The binder, a nanobody, covered a surface of helices, strands and connecting loops on a bacterial DUF4258 domain-containing protein. This surface offered hydrophobic side chains to pack against, backbone groups for hydrogen bonding, and several charged residues.

Target sequence: MEGTKYFRDMLEERGINPSWVERAITTPEKVEDHDDGTRHFLRRIEEHENRWLRVVVNMRSQPNKAVTAFFDRRMRDKK

Starting nanobody sequence: QVKLQESGGGLVQPGGSLRLSCASSVPFFKRYARGWYRQAPGKQRELVAGIDPGGGISYADSVKGRFTISRDDAKNTVFLQMNSLTTEDTAVYYCNARKLSLLVLTDYWGQGTQVTVSS

All structures and binding outcomes described here were computed predictions, and none was measured experimentally. Residues are numbered sequentially along each chain, not by an antibody scheme.

Much of the starting interface came from the binder's third complementarity-determining region, CDR3. Its Arg98 and Leu100 rested on target Ile25, its Leu103 and Leu105 made backbone hydrogen bonds with target Ala66 and Asn64, and its Asp107 formed a salt bridge with target Arg39. This design served as the initial running best.

The first mutant changed binder Arg98 to Gln and Leu103 to Phe, and was predicted to bind worse. Arg98 had hydrogen-bonded to the backbone of target Ile25 and packed against Ile25, Thr26 and Phe41, while Leu103 had lain against target Thr4, Phe7 and Ala66. The mutant could not be placed reliably on the target, so its new contacts were unknown and neither change could be singled out.

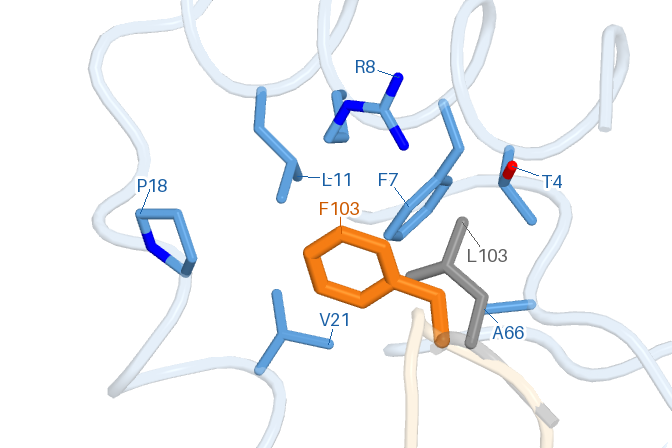
Binder Leu103 to Phe near target Thr4, Phe7, Leu11 and Ala66, with the old side chain gray, the new one orange and target residues blue. Dashes in these pictures mark polar contacts in a single prediction; a bond that most other predictions lack is treated as absent in the text.

Changing Arg98 to Ser and Leu100 to Arg was predicted to weaken binding. Both original side chains had touched target Ile25, and no dependable binding mode emerged without them. Shortening one and charging the other may have left this hydrophobic spot poorly covered.

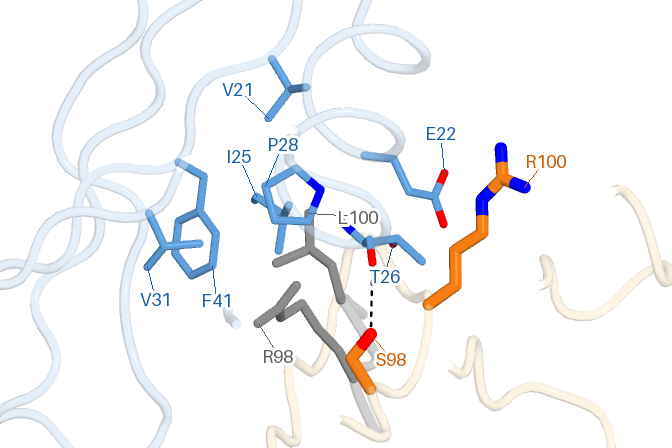
Binder Arg98 to Ser and Leu100 to Arg, with target Val21, Glu22, Ile25, Thr26 and Phe41.

A mutant combining Leu103 to Ala with Asp107 to Tyr underperformed in silico. Its position on the target was uncertain. Alanine lacks most of the side chain that had met target Thr4 and Phe7, and tyrosine cannot form a salt bridge with target Arg39, so either loss could have mattered.

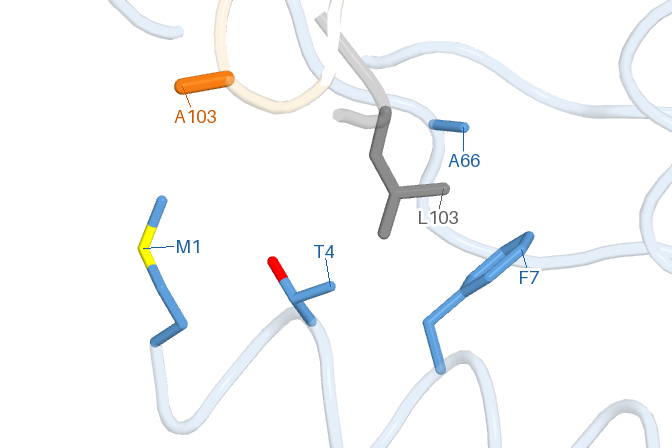
Binder Leu103 to Ala, laid onto the earlier design's pose, with target Met1, Thr4, Phe7 and Ala66.

Leu103 to Ser, made alone, was predicted to impair binding. Leucine's packing against target Thr4, Phe7 and Ala66 gave way to an ill-defined complex. Serine has the same backbone groups for bonding to Ala66, which suggested that this site also needed side-chain bulk or hydrophobicity.

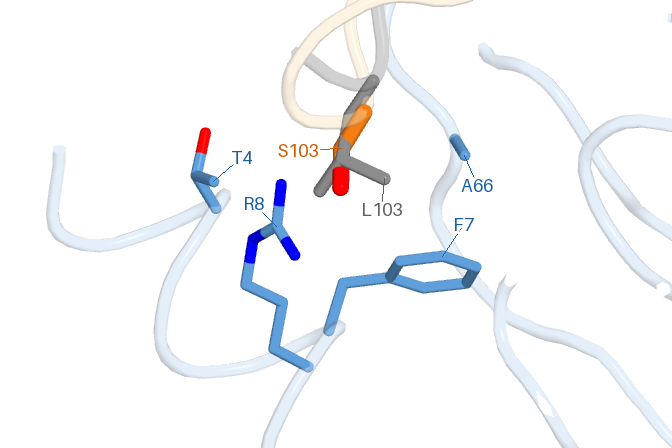
Binder Leu103 to Ser beside target Thr4, Phe7, Arg8 and Ala66.

With Asp52 to Glu in CDR2 and Leu103 to Glu, predicted binding was weaker. Asp52 had only grazed target Thr27, whereas Leu103 had been packed beside target Phe7. Burying a carboxylate there would plausibly be costly, but the mutant gave no trustworthy structure in which to check this.

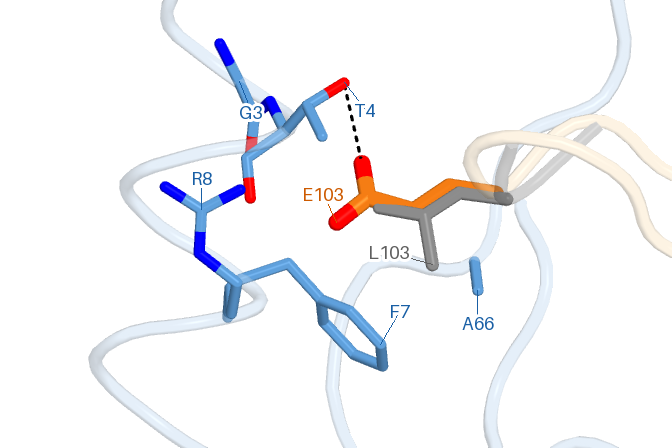
Binder Leu103 to Glu beside target Thr4, Phe7, Arg8 and Ala66.

Leu102 to Phe, in CDR3, left predicted binding about the same. Leucine had brushed target Met1 and Thr4, and phenylalanine merely brushed Thr4. The larger ring apparently found little to pack against, and the change was not kept.

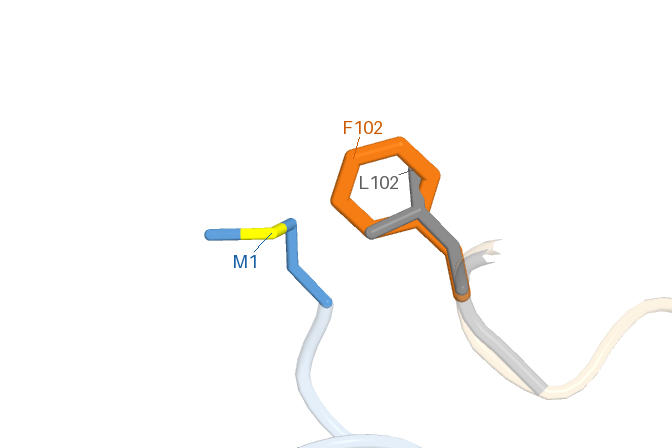
Binder Leu102 to Phe near target Met1.

Leu103 to Thr together with Val104 to Leu was predicted to weaken binding. Val104 had rested on target Pro63 and Lys65, but the mutant's contacts could not be assigned with confidence. Threonine, smaller and more polar than leucine, may have suited the surface around target Phe7 poorly, although the change at 104 could also have contributed.

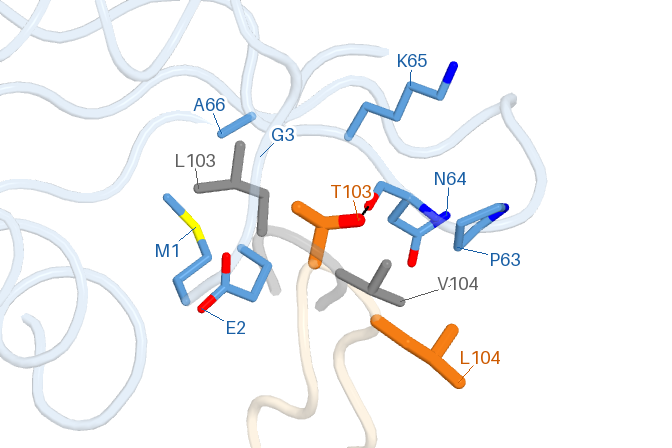
Binder Leu103 to Thr and Val104 to Leu, with target Met1, Pro63, Asn64, Lys65 and Ala66.

The mutant carrying Arg98 to Lys and Leu102 to Pro was predicted to bind worse. No reliable arrangement of the complex was found. Lysine kept the charge but may not have reproduced arginine's hydrogen bond to target Ile25, while proline may have distorted the loop just ahead of binder Leu103.

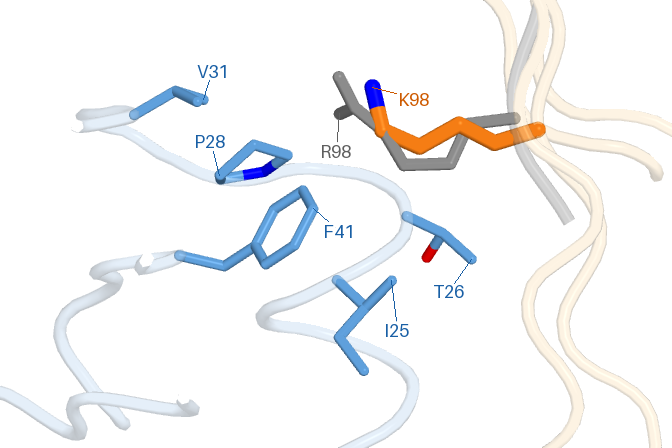
Binder Arg98 to Lys among target Ile25, Thr26, Pro28, Val31 and Phe41.

Leu103 to Tyr together with Val104 to Ile was predicted to improve binding. Tyr103 kept the backbone hydrogen bond with target Ala66 and the packing against Thr4 and Phe7. It no longer packed against Ala66, but reached target Arg8, Leu11 and Val21. Ile104 stayed on target Pro63 while losing Lys65, and binder Leu100 gained contact with target Val21. The ring's broader coverage of the helical surface was a plausible explanation, though the two changes were not tested separately. Both were carried forward in the new running best.

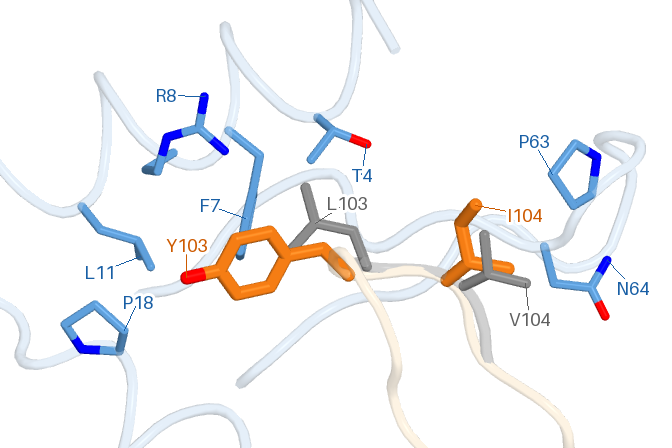
Binder Leu103 to Tyr and Val104 to Ile, with target Thr4, Phe7, Arg8, Leu11 and Pro63.

With Ser58 to Arg in CDR2 and Tyr103 to His, predicted binding was far weaker. Ser58 had lain just within reach of target Thr27 and Arg43, and the mutant could not be positioned with any certainty. The smaller, more polar histidine may have covered target Phe7 and Leu11 less well, and the new arginine may have been repelled by target Arg43.

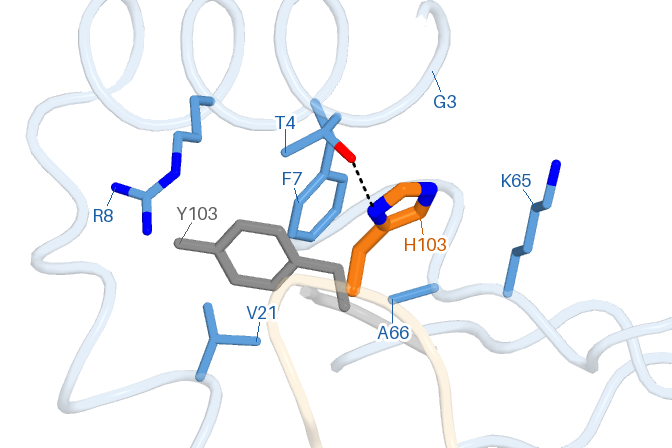
Binder Tyr103 to His beside target Thr4, Phe7, Arg8, Val21 and Ala66.

Asp107 to Glu was predicted to strengthen binding greatly. The salt bridge with target Arg39 persisted, and the contacts that changed lay elsewhere. Binder Asp52 and Ser58 now packed against target Thr27, and Ser58 hydrogen-bonded to the backbone of target Pro28. Meanwhile, binder Tyr37 lost contact with target Pro28, as did Leu100 with target Val21. Glutamate's extra methylene group may have let the nanobody settle with CDR2 closer to the target while preserving the charge pair. This mutant became the running best.

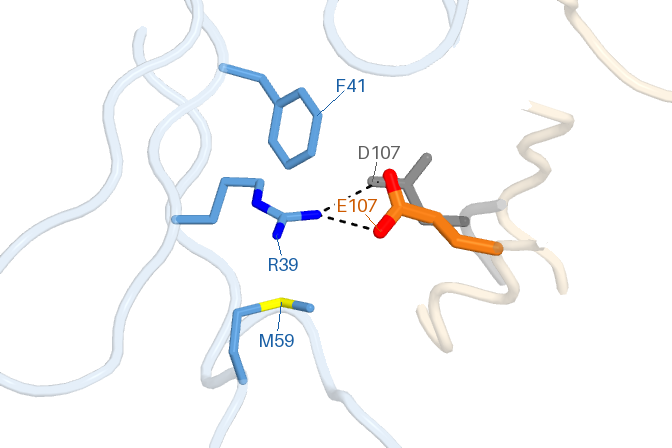
Binder Asp107 to Glu beside target Arg39, Phe41 and Met59.

Ile51 to Met, in CDR2, underperformed in silico. Isoleucine had lightly touched target Thr27, whereas methionine made no consistent contact. Binder Ser58 also lost its packing against Thr27 and its hydrogen bond to target Pro28. An unfavorable approach between binder Arg45 and target Arg39 disappeared, but evidently did not compensate. Ile51 may have mattered indirectly, by supporting the shape of CDR2.

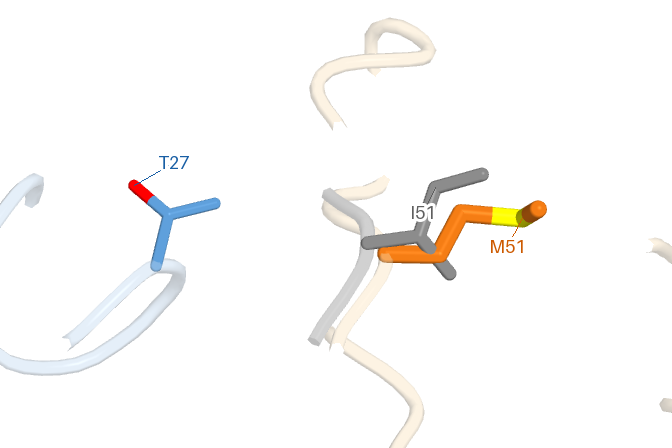
Binder Ile51 to Met near target Thr27.

Changing Asp52 to Thr and Tyr103 to Phe was predicted to impair binding. Thr52 only skimmed target Thr27, binder Ser58 lost its contacts with target Thr27 and Pro28, and binder Tyr37 came away from target Val31. Phe103 retained the backbone bond but exchanged target Thr4 for Arg8 and Pro18. New packing of binder Leu100 against target Val21 and Glu22 was apparently not enough to offset the losses, for which either change could have been responsible.

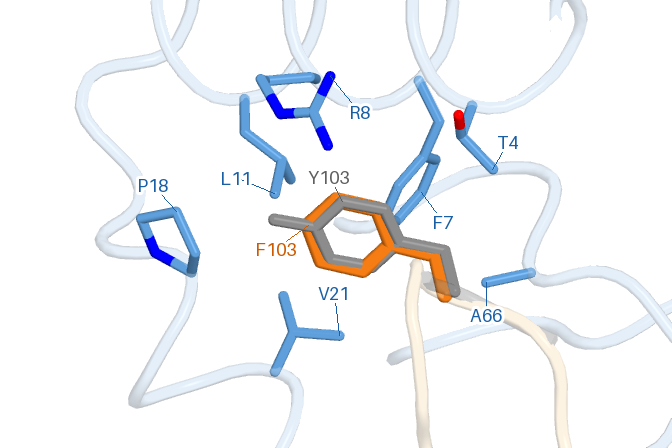
Binder Tyr103 to Phe among target Thr4, Phe7, Arg8, Leu11, Pro18 and Val21.

A mutant with Phe28 to Ile in CDR1 and Leu102 to Ile was predicted to bind worse. In the running best, Leu102 had made a backbone hydrogen bond to target Thr4, a residue that Ile102 scarcely reached. Target Val21 lost contact with binder Tyr103 and gained it with Leu100. Position 28 had no lasting contact with the target before or after, so any effect there was presumably indirect.

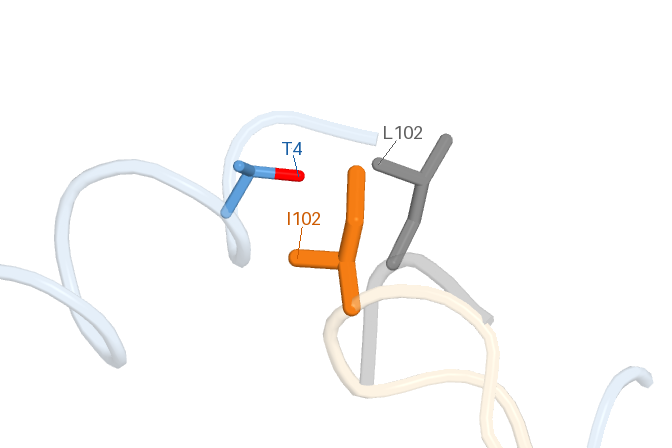
Binder Leu102 to Ile near target Thr4.

After Ile51 to Leu and Ile104 to Asn, predicted binding was weaker. Asn104 still packed against target Pro63, so its own contacts did not explain the result. Leu51 lost the light touch on target Thr27, and binder Asp52 and Ser58 stopped packing there, although binder Tyr37, Gln44 and Arg98 gained contacts elsewhere. The loosening of CDR2 resembled that seen with Met51, again suggesting a supporting role for isoleucine.

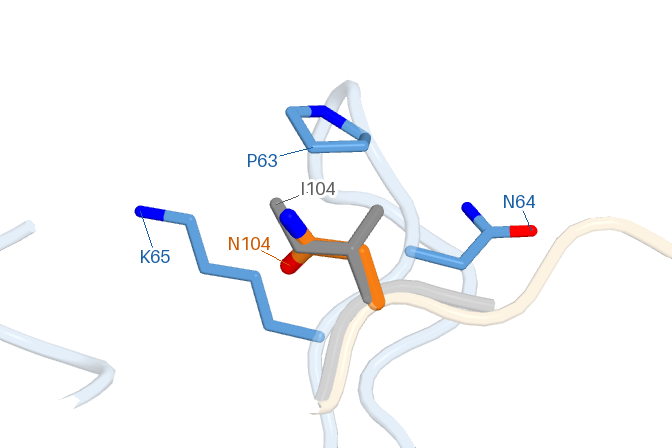
Binder Ile104 to Asn beside target Pro63, Asn64 and Lys65.

The combination of Leu102 to Ile and Tyr103 to Phe underperformed in silico. Ile102 packed against target Thr4 but lacked the backbone hydrogen bond to it. Phe103 traded target Thr4 and Val21 for Arg8 and Pro18, while binder Leu100 picked up Val21. A ring without the hydroxyl may have sat differently, but phenylalanine was never tested alone at this position.

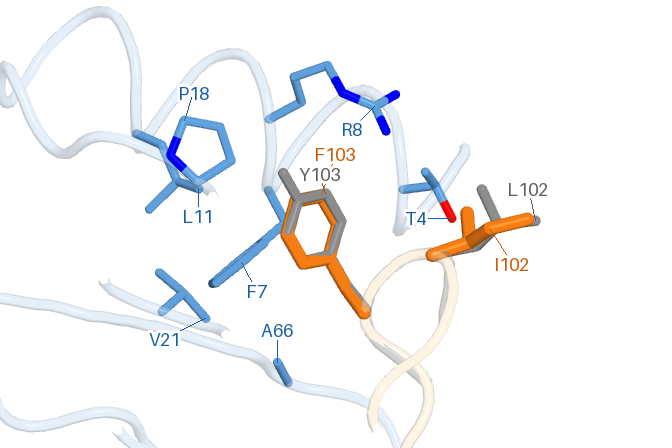
Binder Tyr103 to Phe and Leu102 to Ile, with target Thr4, Phe7, Arg8, Leu11, Pro18 and Val21.

Arg98 to Leu outperformed the running best in silico. Arginine had hydrogen-bonded to the backbone of target Ile25 and packed against Ile25 and Phe41, but it had also sat close to the positive charge of target Arg39. Leucine packed against target Ile25 and Thr26, and binder Tyr103 regained contact with target Arg8. Removing the repulsion while keeping a hydrophobic cover on Ile25 probably outweighed the lost hydrogen bond. The earlier replacements of Arg98 had all been polar and paired with another change, so they had never shown that arginine was required. Leu98 was kept.

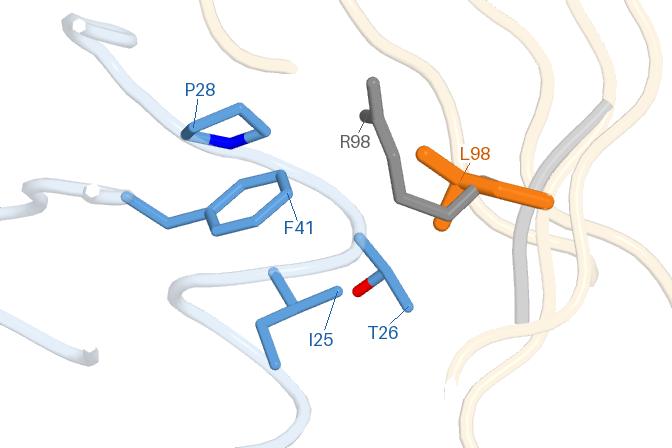
Binder Arg98 to Leu among target Ile25, Thr26, Pro28 and Phe41.

The best design overall carried Arg98 to Leu, Leu103 to Tyr, Val104 to Ile and Asp107 to Glu, all in CDR3. It was predicted to bind far better than the starting nanobody, and its interface was modelled with confidence.

Final nanobody sequence: QVKLQESGGGLVQPGGSLRLSCASSVPFFKRYARGWYRQAPGKQRELVAGIDPGGGISYADSVKGRFTISRDDAKNTVFLQMNSLTTEDTAVYYCNALKLSLYILTEYWGQGTQVTVSS

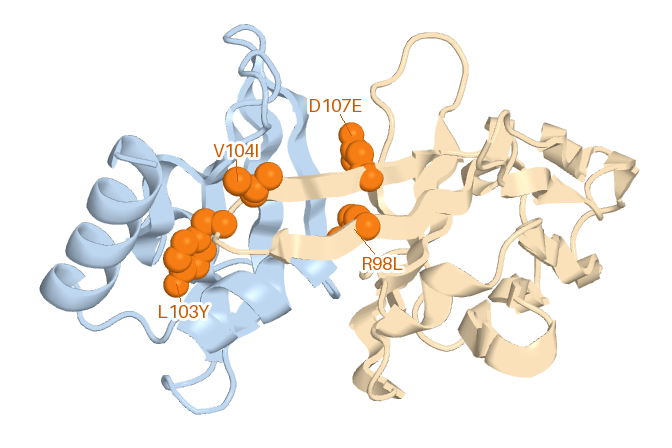
The whole final complex, with the target pale blue, the binder pale orange and the side chains that differ from the start as orange spheres.

Against this target, the predictions favored a CDR3 that combined backbone hydrogen bonding with broad hydrophobic packing. At binder position 103 they favored a large aromatic side chain, tyrosine, spanning target Thr4, Phe7, Arg8, Leu11 and Val21, in partnership with Ile104 on target Pro63. They preferred an uncharged leucine at 98 over target Ile25 and Thr26, and the longer acid, glutamate, at 107 opposite target Arg39. Binder Leu100 on target Ile25 and Leu105 on target Phe41, Val57 and Met59 completed the loop's packing, though Leu105 was never varied. Outside CDR3, binder Asp52 and Ser58 held the target's Thr27 loop, while the unchanged framework added packing through Tyr37 and Leu47 and salt bridges with target Glu29, Asp33 and Arg44.

The predictions disfavored a small polar residue at 103, and mutants with alanine, glutamate, histidine or phenylalanine there also fared poorly, though always alongside another change. They likewise argued against replacing Ile51, disturbing the backbone bond from Leu102 to target Thr4, or leaving a positive charge at 98 near target Arg39.